The target is a MoaD family protein from Archaea.

Target sequence: MTSIVFRTFGNISAITKQNQMSMEFEGCTAEDFLNKLIEEFGEDMKKILFPGGSLSDLIFILINGRNIEGLEGLETKIKDGDTVSVLPMTAGG

Starting nanobody, numbered sequentially along the chain: DVQLQESGGGLVQAGGSLRLSCAASGSLDDIIAFGWWRQAPGKEREFVARILRGGISRLADSVKGRFTISIDSAENTLALQMNRLKPEDTAVYYCFAFDEENYWGQGTQVTVSS

Every structure and every effect on binding here is a computed prediction, not a measurement.

The first trial is L52->V, in the binder's CDR2, where leucine rests against the target's F60 and E69. Which way does predicted affinity move? Upward. Valine keeps both partners, so the contacts alone do not explain the gain, though a shorter side chain may fit more comfortably. V52 joins the baseline, the best design so far.

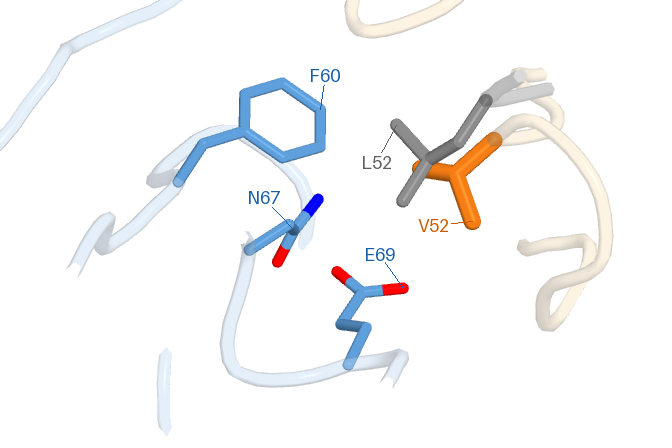
L52->V near target F60, N67 and E69, with the old side chain gray, the new one orange and target residues blue. Dashes in these pictures mark polar contacts in a single prediction; the description keeps to bonds found in a majority of the models.

The binder's R50, also in CDR2, lies against target F60 and M89, hydrogen-bonds to the D57 backbone and forms a salt bridge with E69. Is R50->K predicted to bind more strongly or more weakly than the baseline? Far more weakly. Lysine keeps the polar links but loses M89, and binder R58 stops packing against target D57. Arginine's broad, flat tip probably supplies something that charge alone cannot.

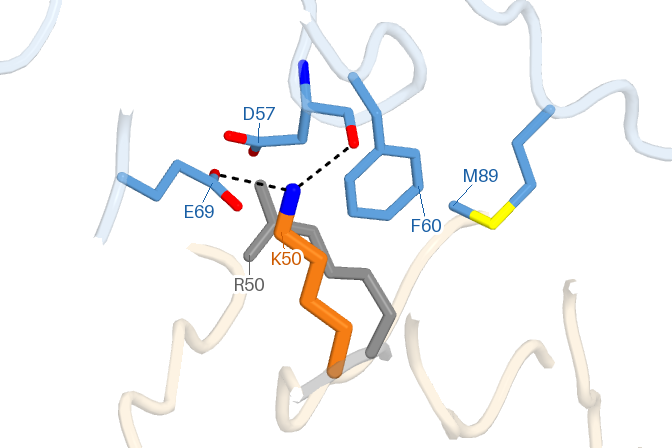
R50->K with target D57, F60, E69 and M89.

Farther along CDR2, R58 leans on the target's D57 and pairs with its charge. With R58->S, does the modelled binder hold on as well as before? Yes, about as well. Serine still touches D57 and hydrogen-bonds to it, perhaps replacing the ionic link, although binder E100 loses its salt bridge to target R7. The baseline keeps arginine.

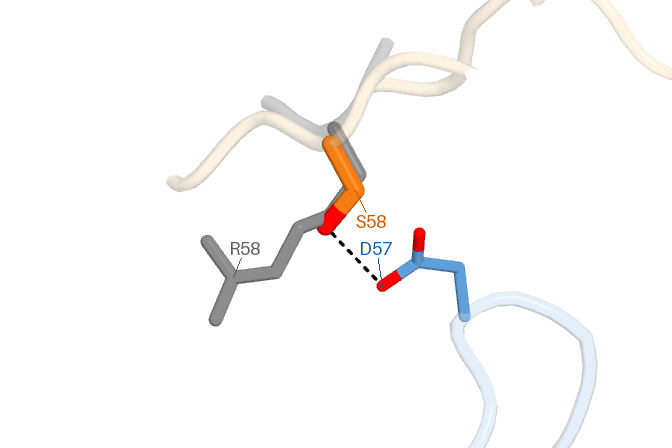
R58->S beside target D57.

G54, in CDR2, has no steady contact with the target. What shift in affinity should we expect from G54->E? A rise. Glutamate reaches the target's G70, and since no salt bridge appears, the benefit may come from that added packing. E54 joins V52 in the baseline.

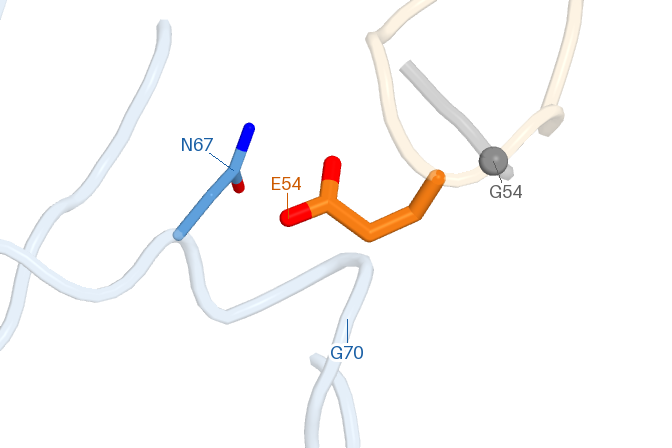
G54->E near target N67 and G70.

In CDR3, F98 sits against the target's F60, L87 and M89. Where does F98->P take the predicted affinity? Sharply down. Proline retains only M89, while binder V52 loses target E69 and binder E100 loses target L87. It probably cannot cover this hydrophobic patch, and may also distort the loop.

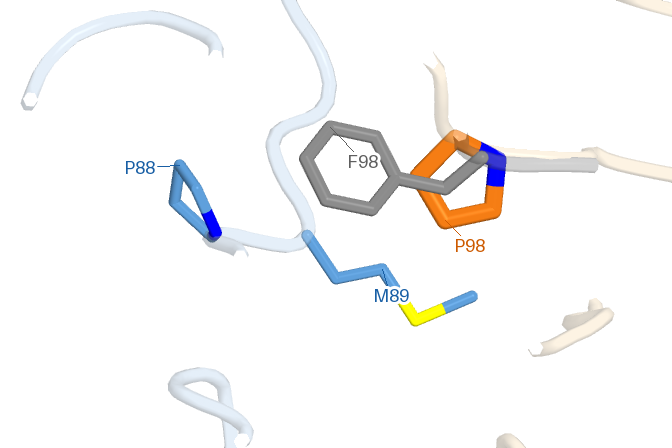
F98->P near target P88 and M89, with the old binder laid onto the new pose.

The next trial is I32->V + E54->L. The binder's I32, in CDR1, touches target F60, and its E54 touches G70. Does the pair make a stronger predicted binder or a weaker one? A weaker one. Both new residues keep those partners, but binder V52 slips off target E69. Neither change is tested alone, so we cannot assign the loss to either.

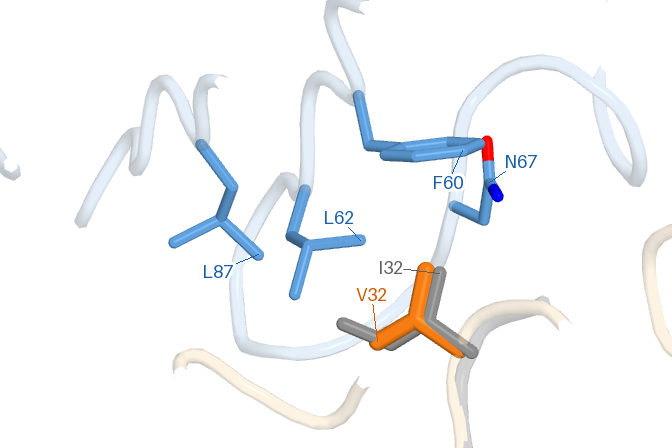
I32->V with target F60, L62, N67 and L87.

Back at the binder's F98, with its ring against target F60, L87 and M89, is F98->Q expected to preserve the grip? No, it holds less well. Glutamine touches only F60, and binder E100 again loses L87, although binder W37 picks up M89. Together with proline, this suggests that the patch needs a large nonpolar side chain.

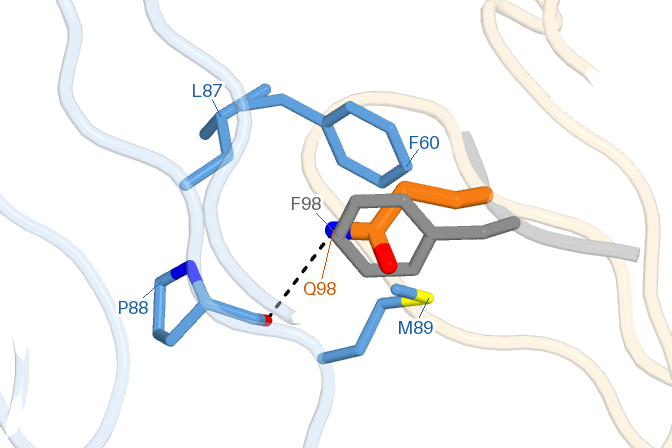
F98->Q with target F60, L87, P88 and M89.

Now take I32->V + R50->K, altering one binder residue that touches target F60 and another that spans D57, F60, E69 and M89. How should we expect affinity to shift? Steeply downward. Valine contacts F60 and also L62, while lysine again loses M89. R50->K does comparable harm alone, so this trial says little about valine.

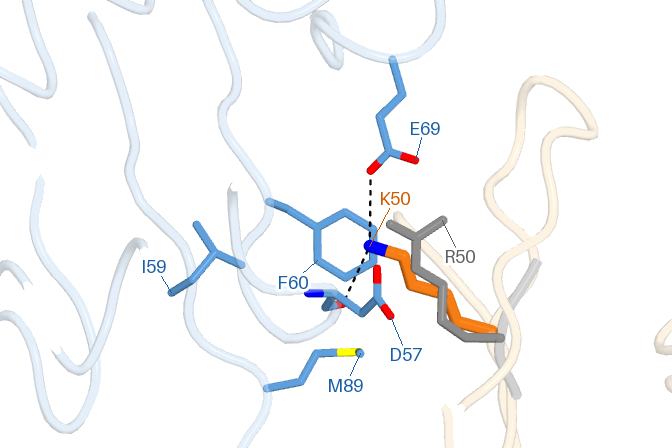
R50->K with target D57, I59, F60, E69 and M89.

Suppose only the binder's I32, resting on target F60, is altered. In which direction does I32->H move computed affinity? Far downward. Histidine touches L62 instead of F60, and binder V52 loses target E69. A flat, polar ring seems a poor substitute for a branched hydrocarbon here.

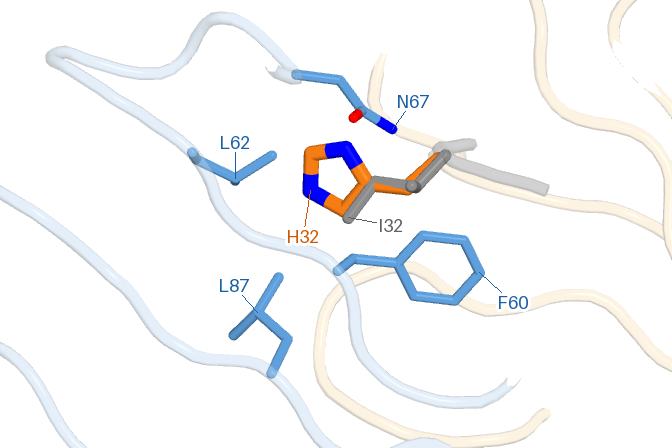
I32->H near target F60, L62, N67 and L87.

The binder's F96, in CDR3, lies against target M89. Which describes F96->W in the prediction, stronger or weaker? Much weaker. Tryptophan keeps M89 and adds F60, but binder R50 loses both M89 and its hydrogen bond to the D57 backbone, and V52 loses E69. The larger ring probably crowds the arginine, so a new contact comes at the expense of established ones.

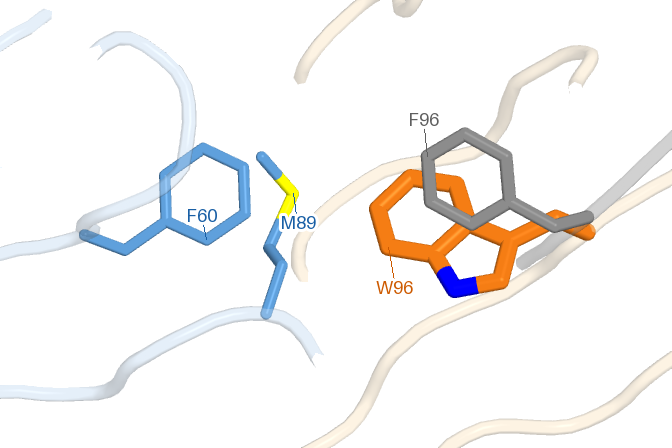
F96->W with target F60 and M89.

R50->K returns alone, now with E54 in the baseline and the arginine still engaging target D57, F60, E69 and M89. Is the binder predicted to hold on as well this time? No, far less well. Lysine once more misses M89, and a new salt bridge from binder R58 to target E69 does not rescue it. That strengthens the case that arginine's shape matters.

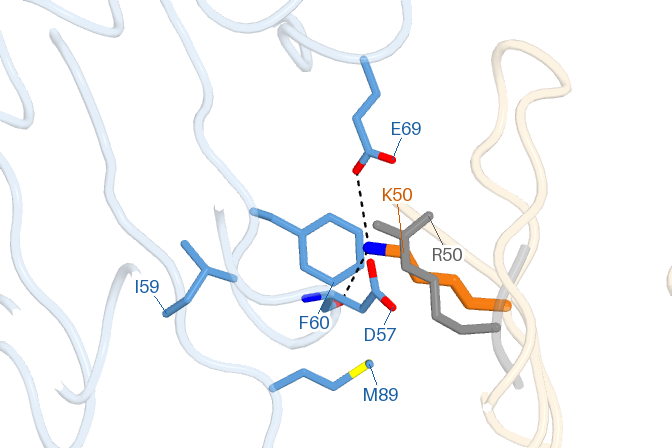
R50->K among target D57, I59, F60, E69 and M89.

In CDR3, N102 hydrogen-bonds to the backbone of the target's T90. What would you predict for affinity after N102->Y? Essentially no movement. Tyrosine packs against M89 and T90 and hydrogen-bonds to both backbones, but binder W104 loses target A91. The gains and the loss may cancel, and the baseline keeps asparagine.

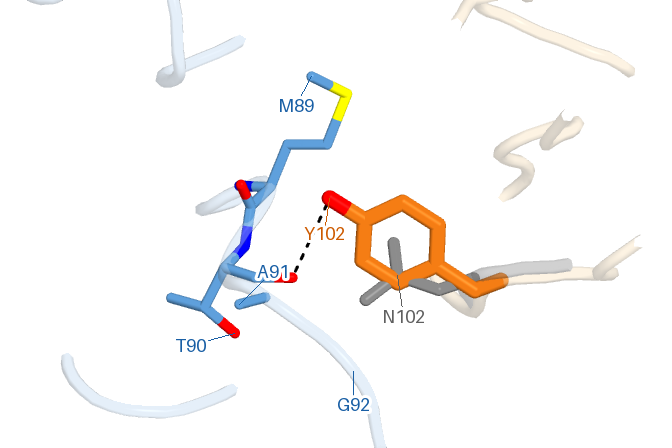
N102->Y beside target M89, T90, A91 and G92.

Nearby in CDR3, E100 rests against the target's F9 and L87. Which way does E100->Y send modelled affinity? Nowhere much. Tyrosine touches the same residues, so this spot appears to accept either glutamate's carbon stem or an aromatic ring. E100 stays in the baseline.

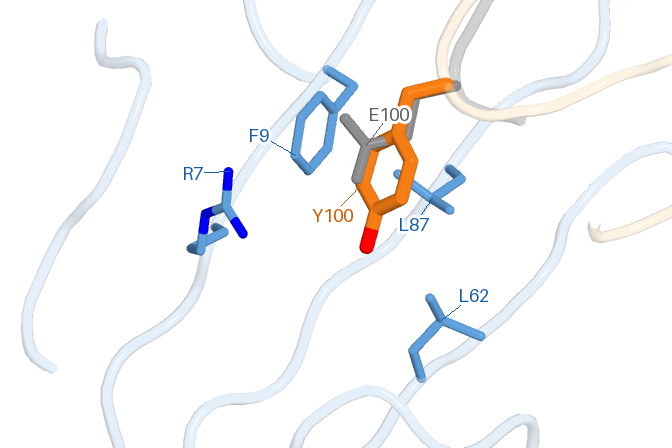
E100->Y near target R7, F9, L62 and L87.

The small A33 in CDR1 sits against target F60. Is A33->L predicted to be the stronger binder or the weaker? The weaker, by a wide margin. Leucine touches F60 and M89, and binder W37 also gains M89. However, binder I32 loses F60, and R50 loses M89 and its backbone bond to D57. There seems to be too little room for the extra bulk.

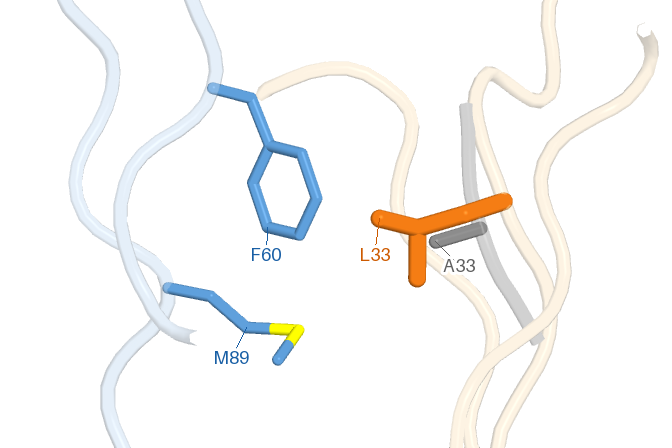
A33->L with target F60 and M89.

Return to the binder's F96, against target M89. Does F96->Y hold on as well as the baseline in the model? Yes, about equally. Tyrosine keeps M89, binder W37 gains it too, and R50's contacts survive. A hydroxyl apparently fits where tryptophan's second ring does not, but with no clear gain, F96 remains.

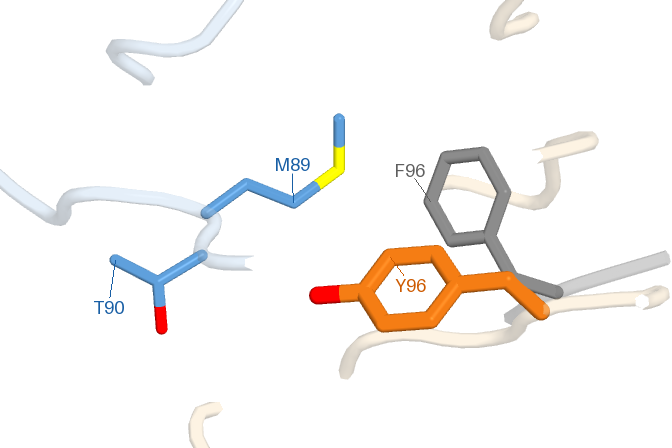
F96->Y beside target M89 and T90.

What about A33->N, at the binder's alanine against target F60: where is affinity expected to go? A long way down. The prediction yields no reliable bound arrangement, so there are no contacts to interpret. Taken with leucine, the result suggests that this position resists larger side chains, whether polar or greasy.

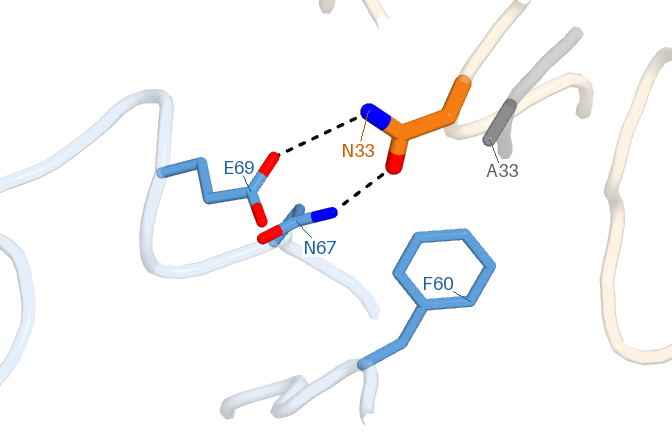
A33->N near target F60, N67 and E69.

Consider R53->P + N102->M. The binder's R53, in CDR2, has no lasting target contact, while its N102 hydrogen-bonds to the backbone of target T90. Which direction does predicted affinity take? Upward. Proline also makes no steady contact, and methionine trades the hydrogen bond for packing against target M89. A stiffer CDR2, the nonpolar contact or both could be responsible, since neither change is isolated. Both enter the baseline.

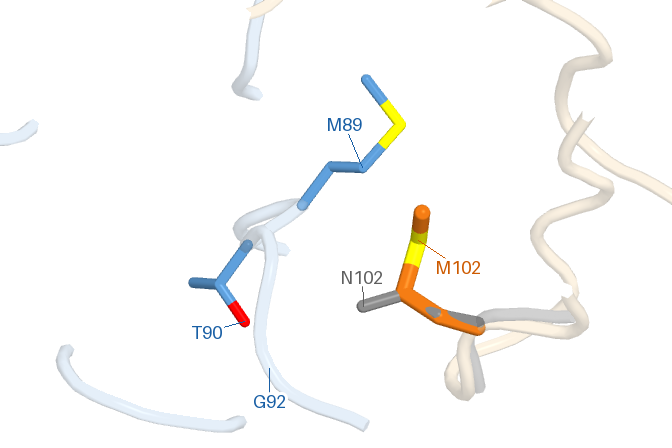
N102->M beside target M89, T90 and G92.

This design is the best overall. It carries L52->V + R53->P + G54->E + N102->M, has a confidently modelled interface, and is predicted to bind far better than the starting nanobody.

Final sequence: DVQLQESGGGLVQAGGSLRLSCAASGSLDDIIAFGWWRQAPGKEREFVARIVPEGISRLADSVKGRFTISIDSAENTLALQMNRLKPEDTAVYYCFAFDEEMYWGQGTQVTVSS

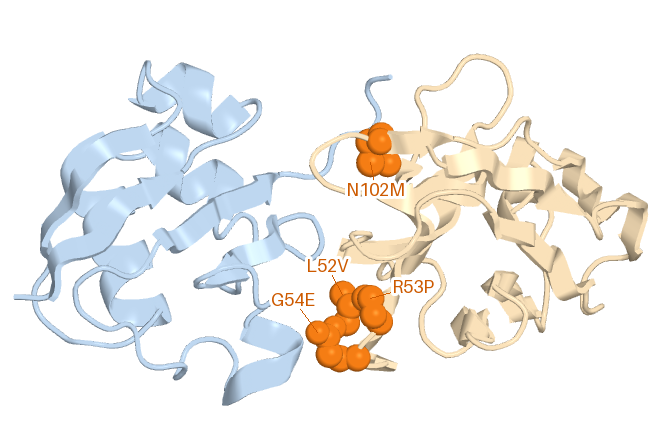
The final complex, with the target pale blue, the binder pale orange and side chains that differ from the start as orange spheres.

So what does this target want? The predictions favor close, uncrowded packing around its F60, L87 and M89. On the binder, that means a large hydrophobic ring at 98, isoleucine at 32, a small alanine at 33, and phenylalanine or tyrosine at 96. They favor arginine at 50, which combines packing on target F60 and M89 with polar links to D57 and E69. The binder's framework residues W37, F47 and W104 complete the surface along target D57, L58 and M89 to A91, though no trial tests them.

Predicted gains come from around this core: valine at binder position 52, glutamate at 54 reaching target G70, and proline at 53 together with methionine at 102. Positions 58 and 100 appear more forgiving, accepting serine and tyrosine respectively. The predictions argue against lysine at 50, histidine at 32, proline or glutamine at 98, larger residues at 33 and tryptophan at 96, where added bulk appears to disturb the binder's R50.